# Fitting a nanobody to a cystatin domain

The site on this cystatin domain-containing protein, from an IRL clade plant, poses a mixed chemical problem. A tryptophan and several aliphatic side chains lie among charged residues, so a binder has to cover greasy surface without stranding polar groups away from water. All structures and binding effects described here are computed estimates, with no experimental test behind them.

Target sequence: MKFQTLILLTLLLIASVSARKLSSPQAGGYSPIEDINDSHVIEIANFAVTQYDKQSGAKLKLNKVIKGESQVVAGTNYHLTLSAGEGSVSKIYEAVVYEKLWLHFRNLTSFEPAQA

Starting nanobody: EVQLVESGGGVVQPGRSLRLSCAASGFTLSDYFMHWVRQAPGKGLEWIGNITDDGDTYYNPSLKSLVTISRDDSTNTLYLQMNSLRAEDTAIYYCAREGEDPFAQGFDYWGKGTLVTVSS

This is the structural model for those sequences.
Amino acid sequence: MKFQTLILLTLLLIASVSARKLSSPQAGGYSPIEDINDSHVIEIANFAVTQYDKQSGAKLKLNKVIKGESQVVAGTNYHLTLSAGEGSVSKIYEAVVYEKLWLHFRNLTSFEPAQA
Amino acid sequence: EVQLVESGGGVVQPGRSLRLSCAASGFTLSDYFMHWVRQAPGKGLEWIGNITDDGDTYYNPSLKSLVTISRDDSTNTLYLQMNSLRAEDTAIYYCAREGEDPFAQGFDYWGKGTLVTVSS
Repeated sequence: MKFQTLILLTLLLIASVSARKLSSPQAGGYSPIEDINDSHVIEIANFAVTQYDKQSGAKLKLNKVIKGESQVVAGTNYHLTLSAGEGSVSKIYEAVVYEKLWLHFRNLTSFEPAQA
Repeated sequence: EVQLVESGGGVVQPGRSLRLSCAASGFTLSDYFMHWVRQAPGKGLEWIGNITDDGDTYYNPSLKSLVTISRDDSTNTLYLQMNSLRAEDTAIYYCAREGEDPFAQGFDYWGKGTLVTVSS
């Protein structure tokens, strides 16, 4: 085995492993949404309520977004705390929506009443 | 084998422009959706935007007027042009490759990052 060949193979292996480790934030954690009144955040919240109504037969209307977090993946996960209700009755809900903007894709992953 | 190497970061004054580069090896850039993501000190990741395999670009709505993504297929290099830099643009900037499975939520490869510091 030539010494230069072993060194080159070792360097290639180390570079490959090191590159994956050093390049490796697969996904970030959730971070607070600074402007919960941002028009896109409101759009996601309305999507969540509309999808829940379609799936459950409910007739909720969004009142407001109370707070939210987002997570950068290949796409964006939104975790929203929102107020929605029917008529004068309103409740607080936790919704999770996944969005890929460049595919015009949204999916409601979870929609549940907030714990009392 | 697959590598993404960002460069062009440094210390710049507010109001200036900066172009970052991401050199790709081990794959052809135009076969993948490529992204720029940044992380400011003490904050989470912020998606900047992407370029699709067809060359269409999509941007974080809060950054749309400040950034431009492009690529040069002949050099296999991705670019991020940033204009009118502000102190809040101080961050480590990463390029990232979107995996081929549209239902997987992770980027399959990331660069090491390049630090941009905006200060006087």

Numbering runs sequentially along each chain, without an antibody scheme. Initially, the nanobody's CDRs gather around target Trp102, CDR3 also follows the target's Val73 and Ala74, and the framework covers target Val72 and Leu101.

## CDR3 and the surface around target Ala74 and Lys100

Engineered into the starting design, the Glu98 to Lys and Gly106 to Asn mutations loosen predicted binding. In CDR3, Glu98 forms a salt bridge with target Lys100 and a hydrogen bond to target Trp102, while Gly106 grazes target Ala74. The variant has no reliable pose. Repulsion between the lysines is plausible, although the pairing prevents assigning blame.

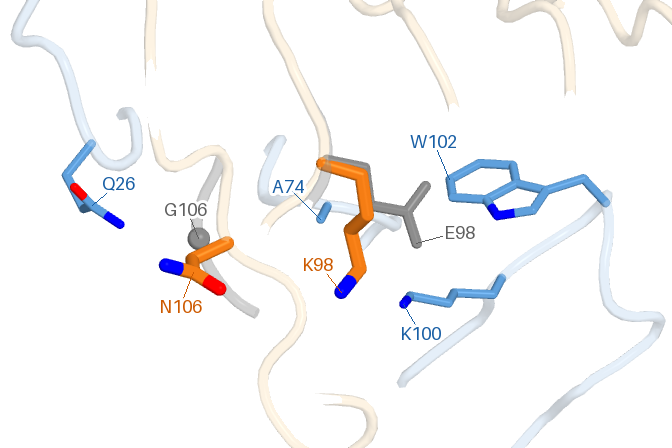
Glu98 to Lys and Gly106 to Asn laid onto the earlier pose, with old side chains gray, new ones orange, and target Ala74, Lys100 and Trp102 blue. In every panel, a dashed line is a polar contact in that particular model; a bond that most other predictions lack is treated as absent in the text.

Swapped into the running best, the CDR3 changes Pro102 to Glu and Gln105 to Glu impair modelled binding. Pro102 has a backbone hydrogen bond to target Lys100, while Gln105 lies against the target's Val73 and Tyr98 and hydrogen-bonds to its Ala74 and Asn77. The variant cannot be placed with confidence, so what the glutamates disturb is unclear.

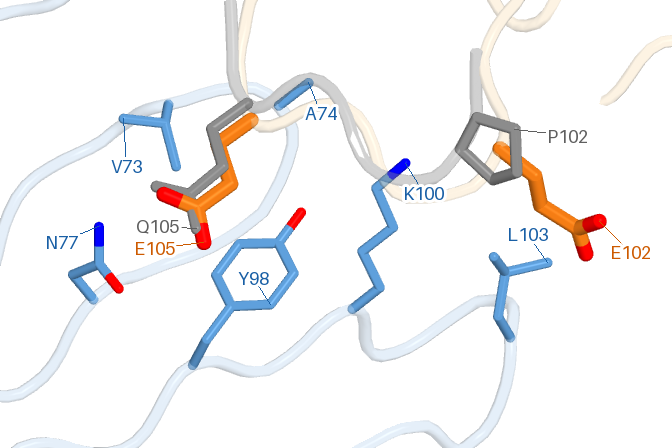
Pro102 to Glu and Gln105 to Glu on the earlier pose, with target Ala74, Asn77, Tyr98 and Lys100.

Swap in Tyr58 to Ser and Glu98 to Val, and the nanobody ends up a weaker binder in the prediction. Tyr58, in CDR2, and Glu98 both rest against target Trp102. Shorter side chains might uncover that indole, and valine cannot form a salt bridge, but the variant's pose is too uncertain to tell.

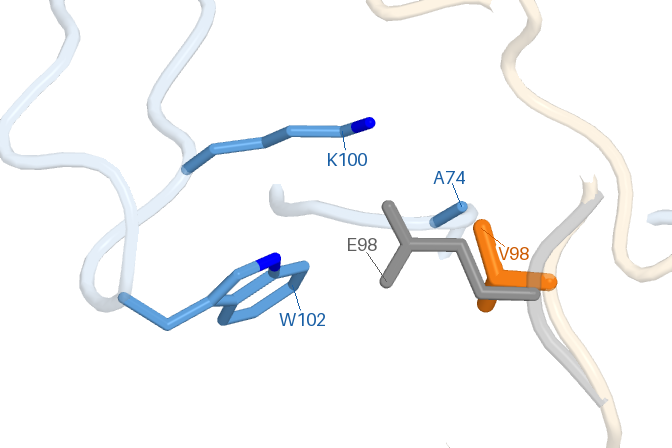
Glu98 to Val on the earlier pose, with target Ala74, Lys100 and Trp102.

The Ala104 to Met variant is expected to bind less strongly. This CDR3 alanine only brushes target Ala74 and Lys100, and methionine yields no dependable pose. The contacts do not explain the loss.

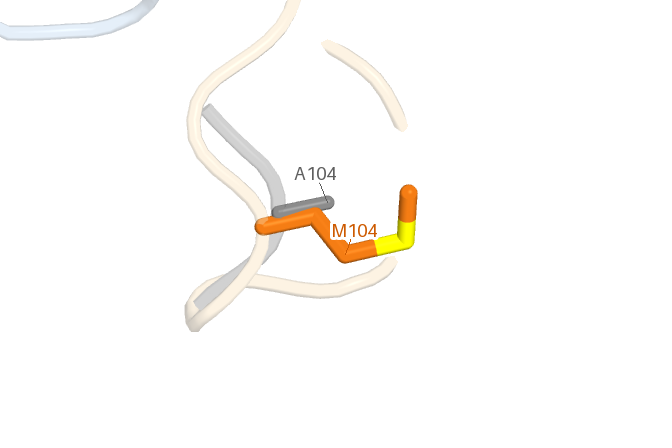
Ala104 to Met, with no target residue near enough to draw.

Engineered into the running best, the Phe107 to Arg mutation loosens computed binding. The CDR3 phenyl ring covers target Val73 and Ala74, a nonpolar patch that presumably offers a charged side chain little compensation for shedding water. The arginine variant has no trustworthy pose, and the starting design remains the running best.

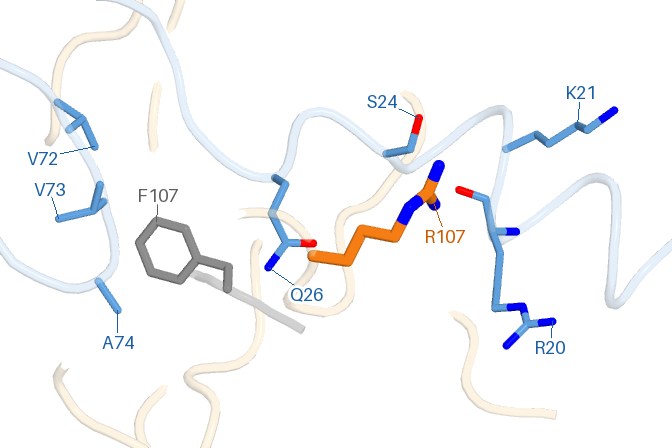
Phe107 to Arg on the earlier pose, with target Arg20, Lys21, Val73 and Ala74.

Swapped into the running best, the Gly106 to Asp change boosts predicted binding and is carried forward. Like glycine, aspartate only grazes target Ala74, but binder Tyr109 now meets target Lys21. The benefit may be indirect, through the way CDR3 settles.

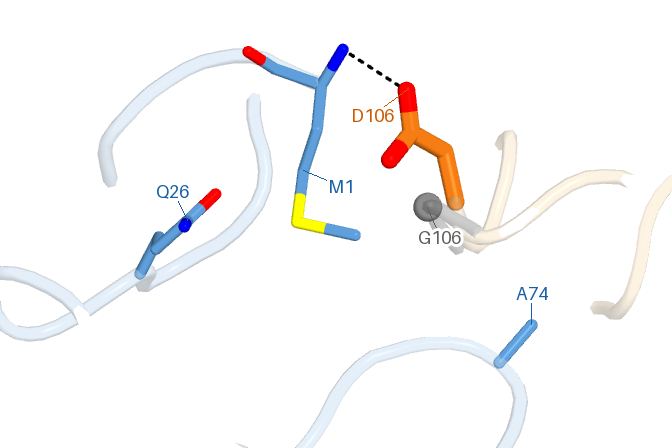
Gly106 to Asp, with target Met1, Gln26 and Ala74.

Swap in Pro102 to Arg and Gln105 to Arg, and the nanobody is modelled as a stronger binder, so both stay. The pose shifts, and Arg102 makes a backbone hydrogen bond to target Lys100, which proline only skims in the Asp106 design. Arg105 keeps the backbone pairing with target Ala74 and the contact with target Tyr98, but gives up target Val73 and Asn77. Given the earlier glutamates, positive charge may suit this pair of positions better, though neither arginine is tested alone.

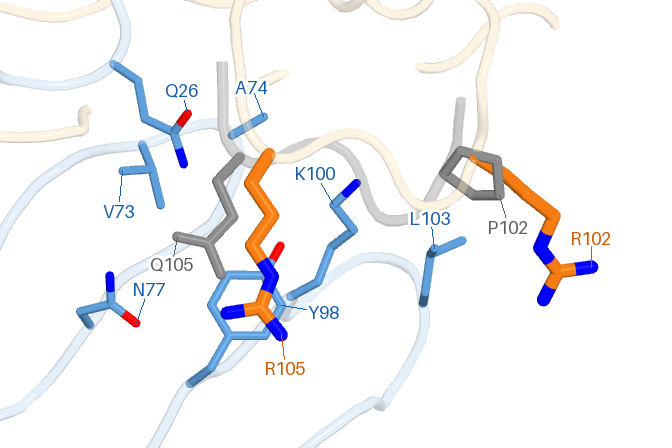
Pro102 to Arg and Gln105 to Arg, with target Ala74, Asn77, Tyr98 and Lys100.

## The walls around target Trp102 and the adjoining CDR3

The variant with Tyr58 to Ile and Arg105 to Val is predicted to bind less strongly. In a shifted pose, Ile58 retains target Trp102 and adds target Leu101, while Val105 keeps arginine's contacts with target Ala74 and Tyr98. The contacts leave this loss unexplained, and both mutations are dropped.

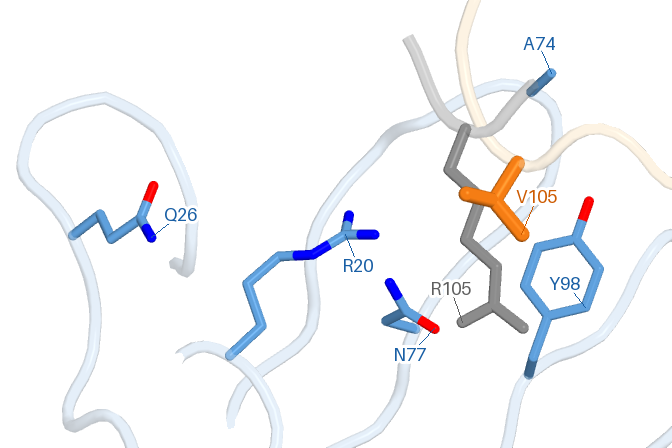
Arg105 to Val, with target Ala74, Asn77 and Tyr98.

Engineered into the running best, the His35 to Ala mutation loosens modelled binding. The CDR1 histidine leans on target Trp102, whereas alanine makes no lasting target contact, and the pose shifts. Removing the ring likely takes away part of the indole's enclosure, and histidine stays.

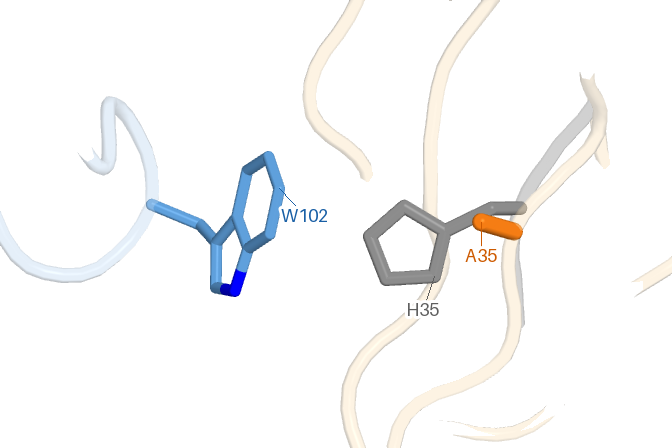
His35 to Ala, with target Trp102.

Swapped into the running best, Thr52 to Ile and Gly99 to Asp boost computed binding, and both are kept. In CDR2, Ile52 reaches target Trp102 where threonine has no steady contact; neither residue at CDR3 position 99 holds on to the target. The pose shifts, bringing binder Pro61 against target Leu101 and costing binder Arg102 its hydrogen bond to target Lys100. Extra nonpolar cover for the indole is an attractive explanation, but Asp99 may contribute too.

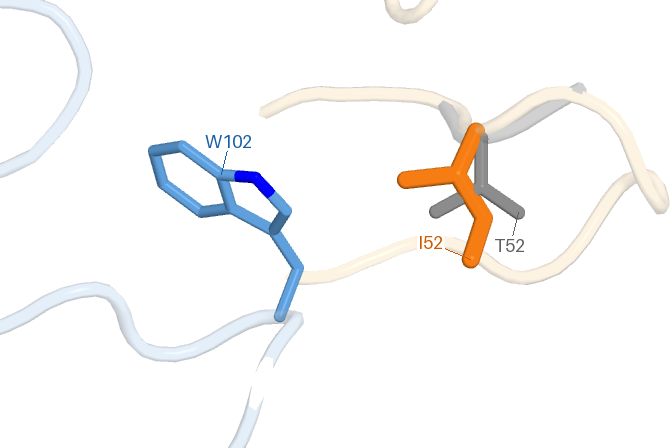
Thr52 to Ile beside target Trp102, with the old binder laid onto the new pose.

Swap Asp106 back to Gly, and the nanobody ends up a weaker binder in the model. Either residue only skims target Ala74. Aspartate is thus preferred in two different backgrounds and stays, though its direct contacts do not show why.

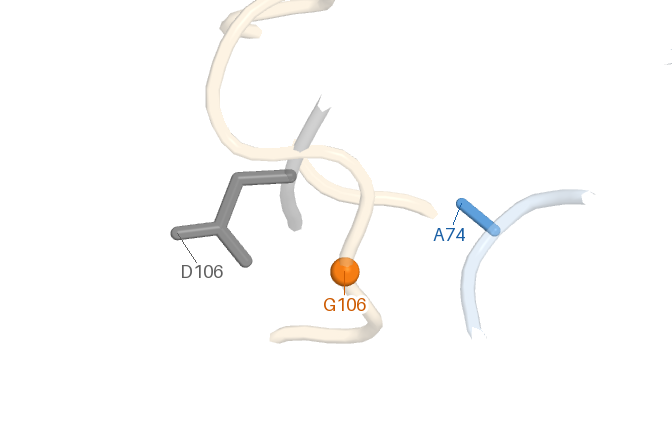
Asp106 to Gly, with target Ala74.

The variant with Phe33 to Tyr and Asn50 to Val is expected to bind less strongly. These positions, in CDR1 and CDR2 respectively, touch target Trp102 both before and after. The added hydroxyl or the branched valine may fit less comfortably, but the contacts cannot distinguish them, and neither is kept.

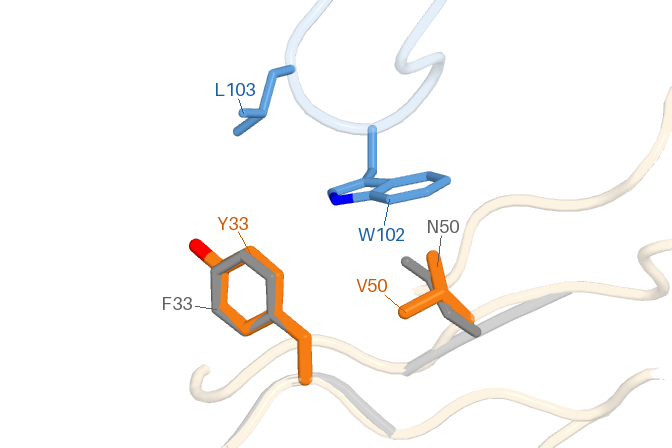
Phe33 to Tyr and Asn50 to Val beside target Trp102 and Leu103, with the old binder laid onto the new pose.

## CDR2 beside target Leu101

Engineered into the running best, the Tyr59 to Gly mutation greatly tightens predicted binding and is carried forward. Both residues have only glancing contact with target Leu101, so the contacts do not account for so large a gain. Glycine may let the CDR2 backbone relax, but that is conjecture.

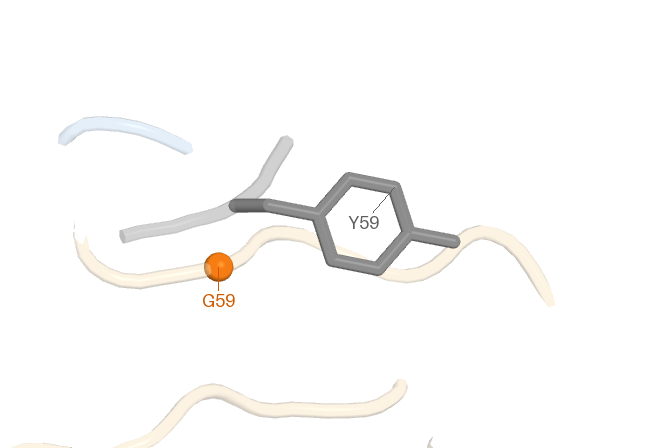
Tyr59 to Gly, with no target residue near enough to draw.

Swapped into the running best, the Tyr58 to Glu change severely impairs modelled binding. Glutamate still meets target Trp102 and adds target Leu101, and binder Arg102 regains its backbone hydrogen bond to target Lys100. Replacing an aromatic ring with a carboxylate against nonpolar surface probably costs more than those additions return, and tyrosine stays.

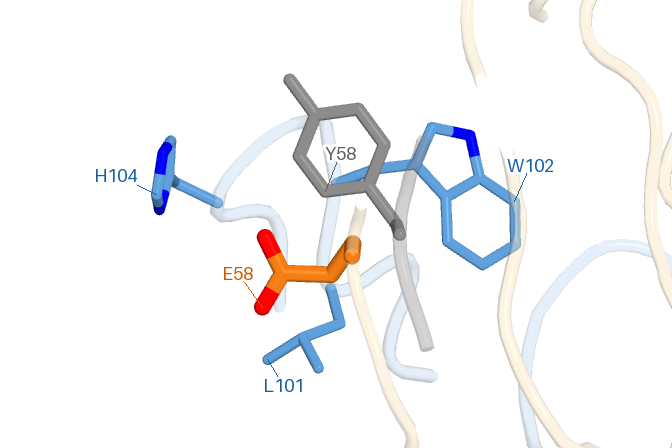
Tyr58 to Glu, with target Leu101, Trp102 and His104.

## The base of CDR3

Swap in Tyr58 to Leu and Glu98 to Phe, and the nanobody is predicted to be a much weaker binder. Both original residues flank target Trp102, and phenylalanine can supply neither glutamate's hydrogen bond to it nor the salt bridge to target Lys100. No reliable pose emerges, and either mutation could be responsible.

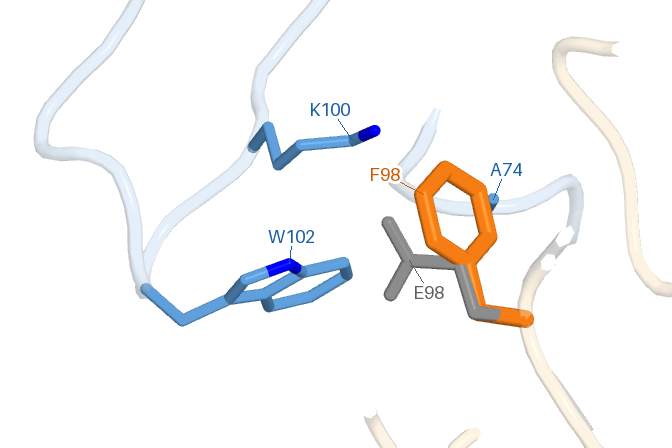
Glu98 to Phe on the earlier pose, with target Ala74, Lys100 and Trp102.

The variant with Glu98 to Trp and Asp108 to Gln is computed to bind far less strongly. Trp98 touches target Val72, Ala74 and Trp102 but lacks glutamate's polar bonds, while position 108 trades a faint contact with target Lys21 for one with Leu22. The shifted pose gains hydrogen bonds elsewhere, yet binder Arg105 loses its backbone pairing with target Ala74, and binder Trp110 leaves target Pro25. Bulk appears a poor substitute for matched polar groups, although Gln108 may share the blame.

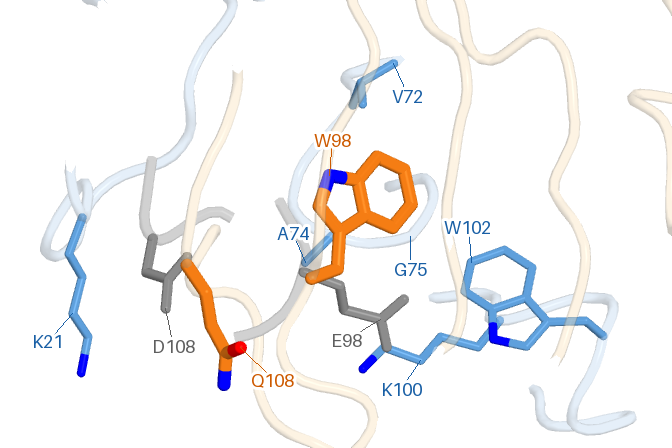
Glu98 to Trp and Asp108 to Gln, with target Lys21, Val72, Ala74, Lys100 and Trp102.

## The whole interface

The best design carries Thr52 to Ile, Tyr59 to Gly, Gly99 to Asp, Pro102 to Arg, Gln105 to Arg and Gly106 to Asp. It is predicted to bind far better than the starting nanobody, through a confidently modelled interface.

Final nanobody: EVQLVESGGGVVQPGRSLRLSCAASGFTLSDYFMHWVRQAPGKGLEWIGNIIDDGDTYGNPSLKSLVTISRDDSTNTLYLQMNSLRAEDTAIYYCAREDEDRFARDFDYWGKGTLVTVSS

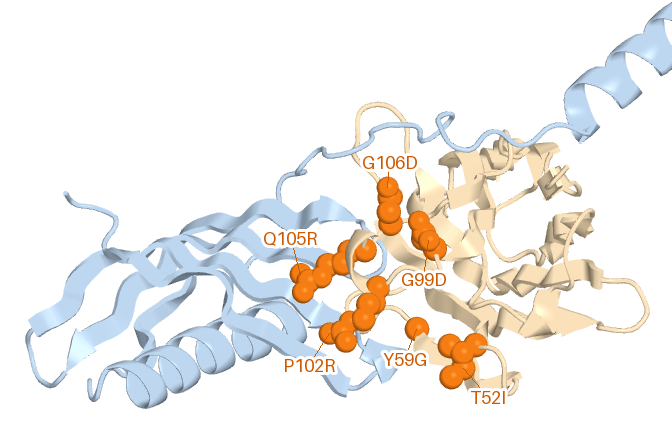
The final complex, with the target pale blue, the binder pale orange and the mutated side chains as orange spheres.

The predictions favor enclosing target Trp102 with the binder's rings at Phe33, His35, Trp47 and Tyr58, joined by Asn50 and Ile52. They also favor glutamate at binder position 98, which bonds to both that indole and target Lys100; every replacement fares worse, though always alongside another mutation. Nonpolar Phe107 covers target Val73 and Ala74, and the backbone of binder Arg105 pairs with that alanine. From the framework, Val37, Leu45 and Trp47 cover target Val72, Trp110 covers target Pro25, and Lys43 forms a salt bridge with target Glu34, although none of these is varied.

At the binder's margins, the models prefer glycine at 59, aspartate at 106 and arginines together at 102 and 105. They disfavor trading Tyr58 for an acid or Phe107 for a base, trimming His35, enlarging Ala104 to methionine, and placing glutamates at both 102 and 105.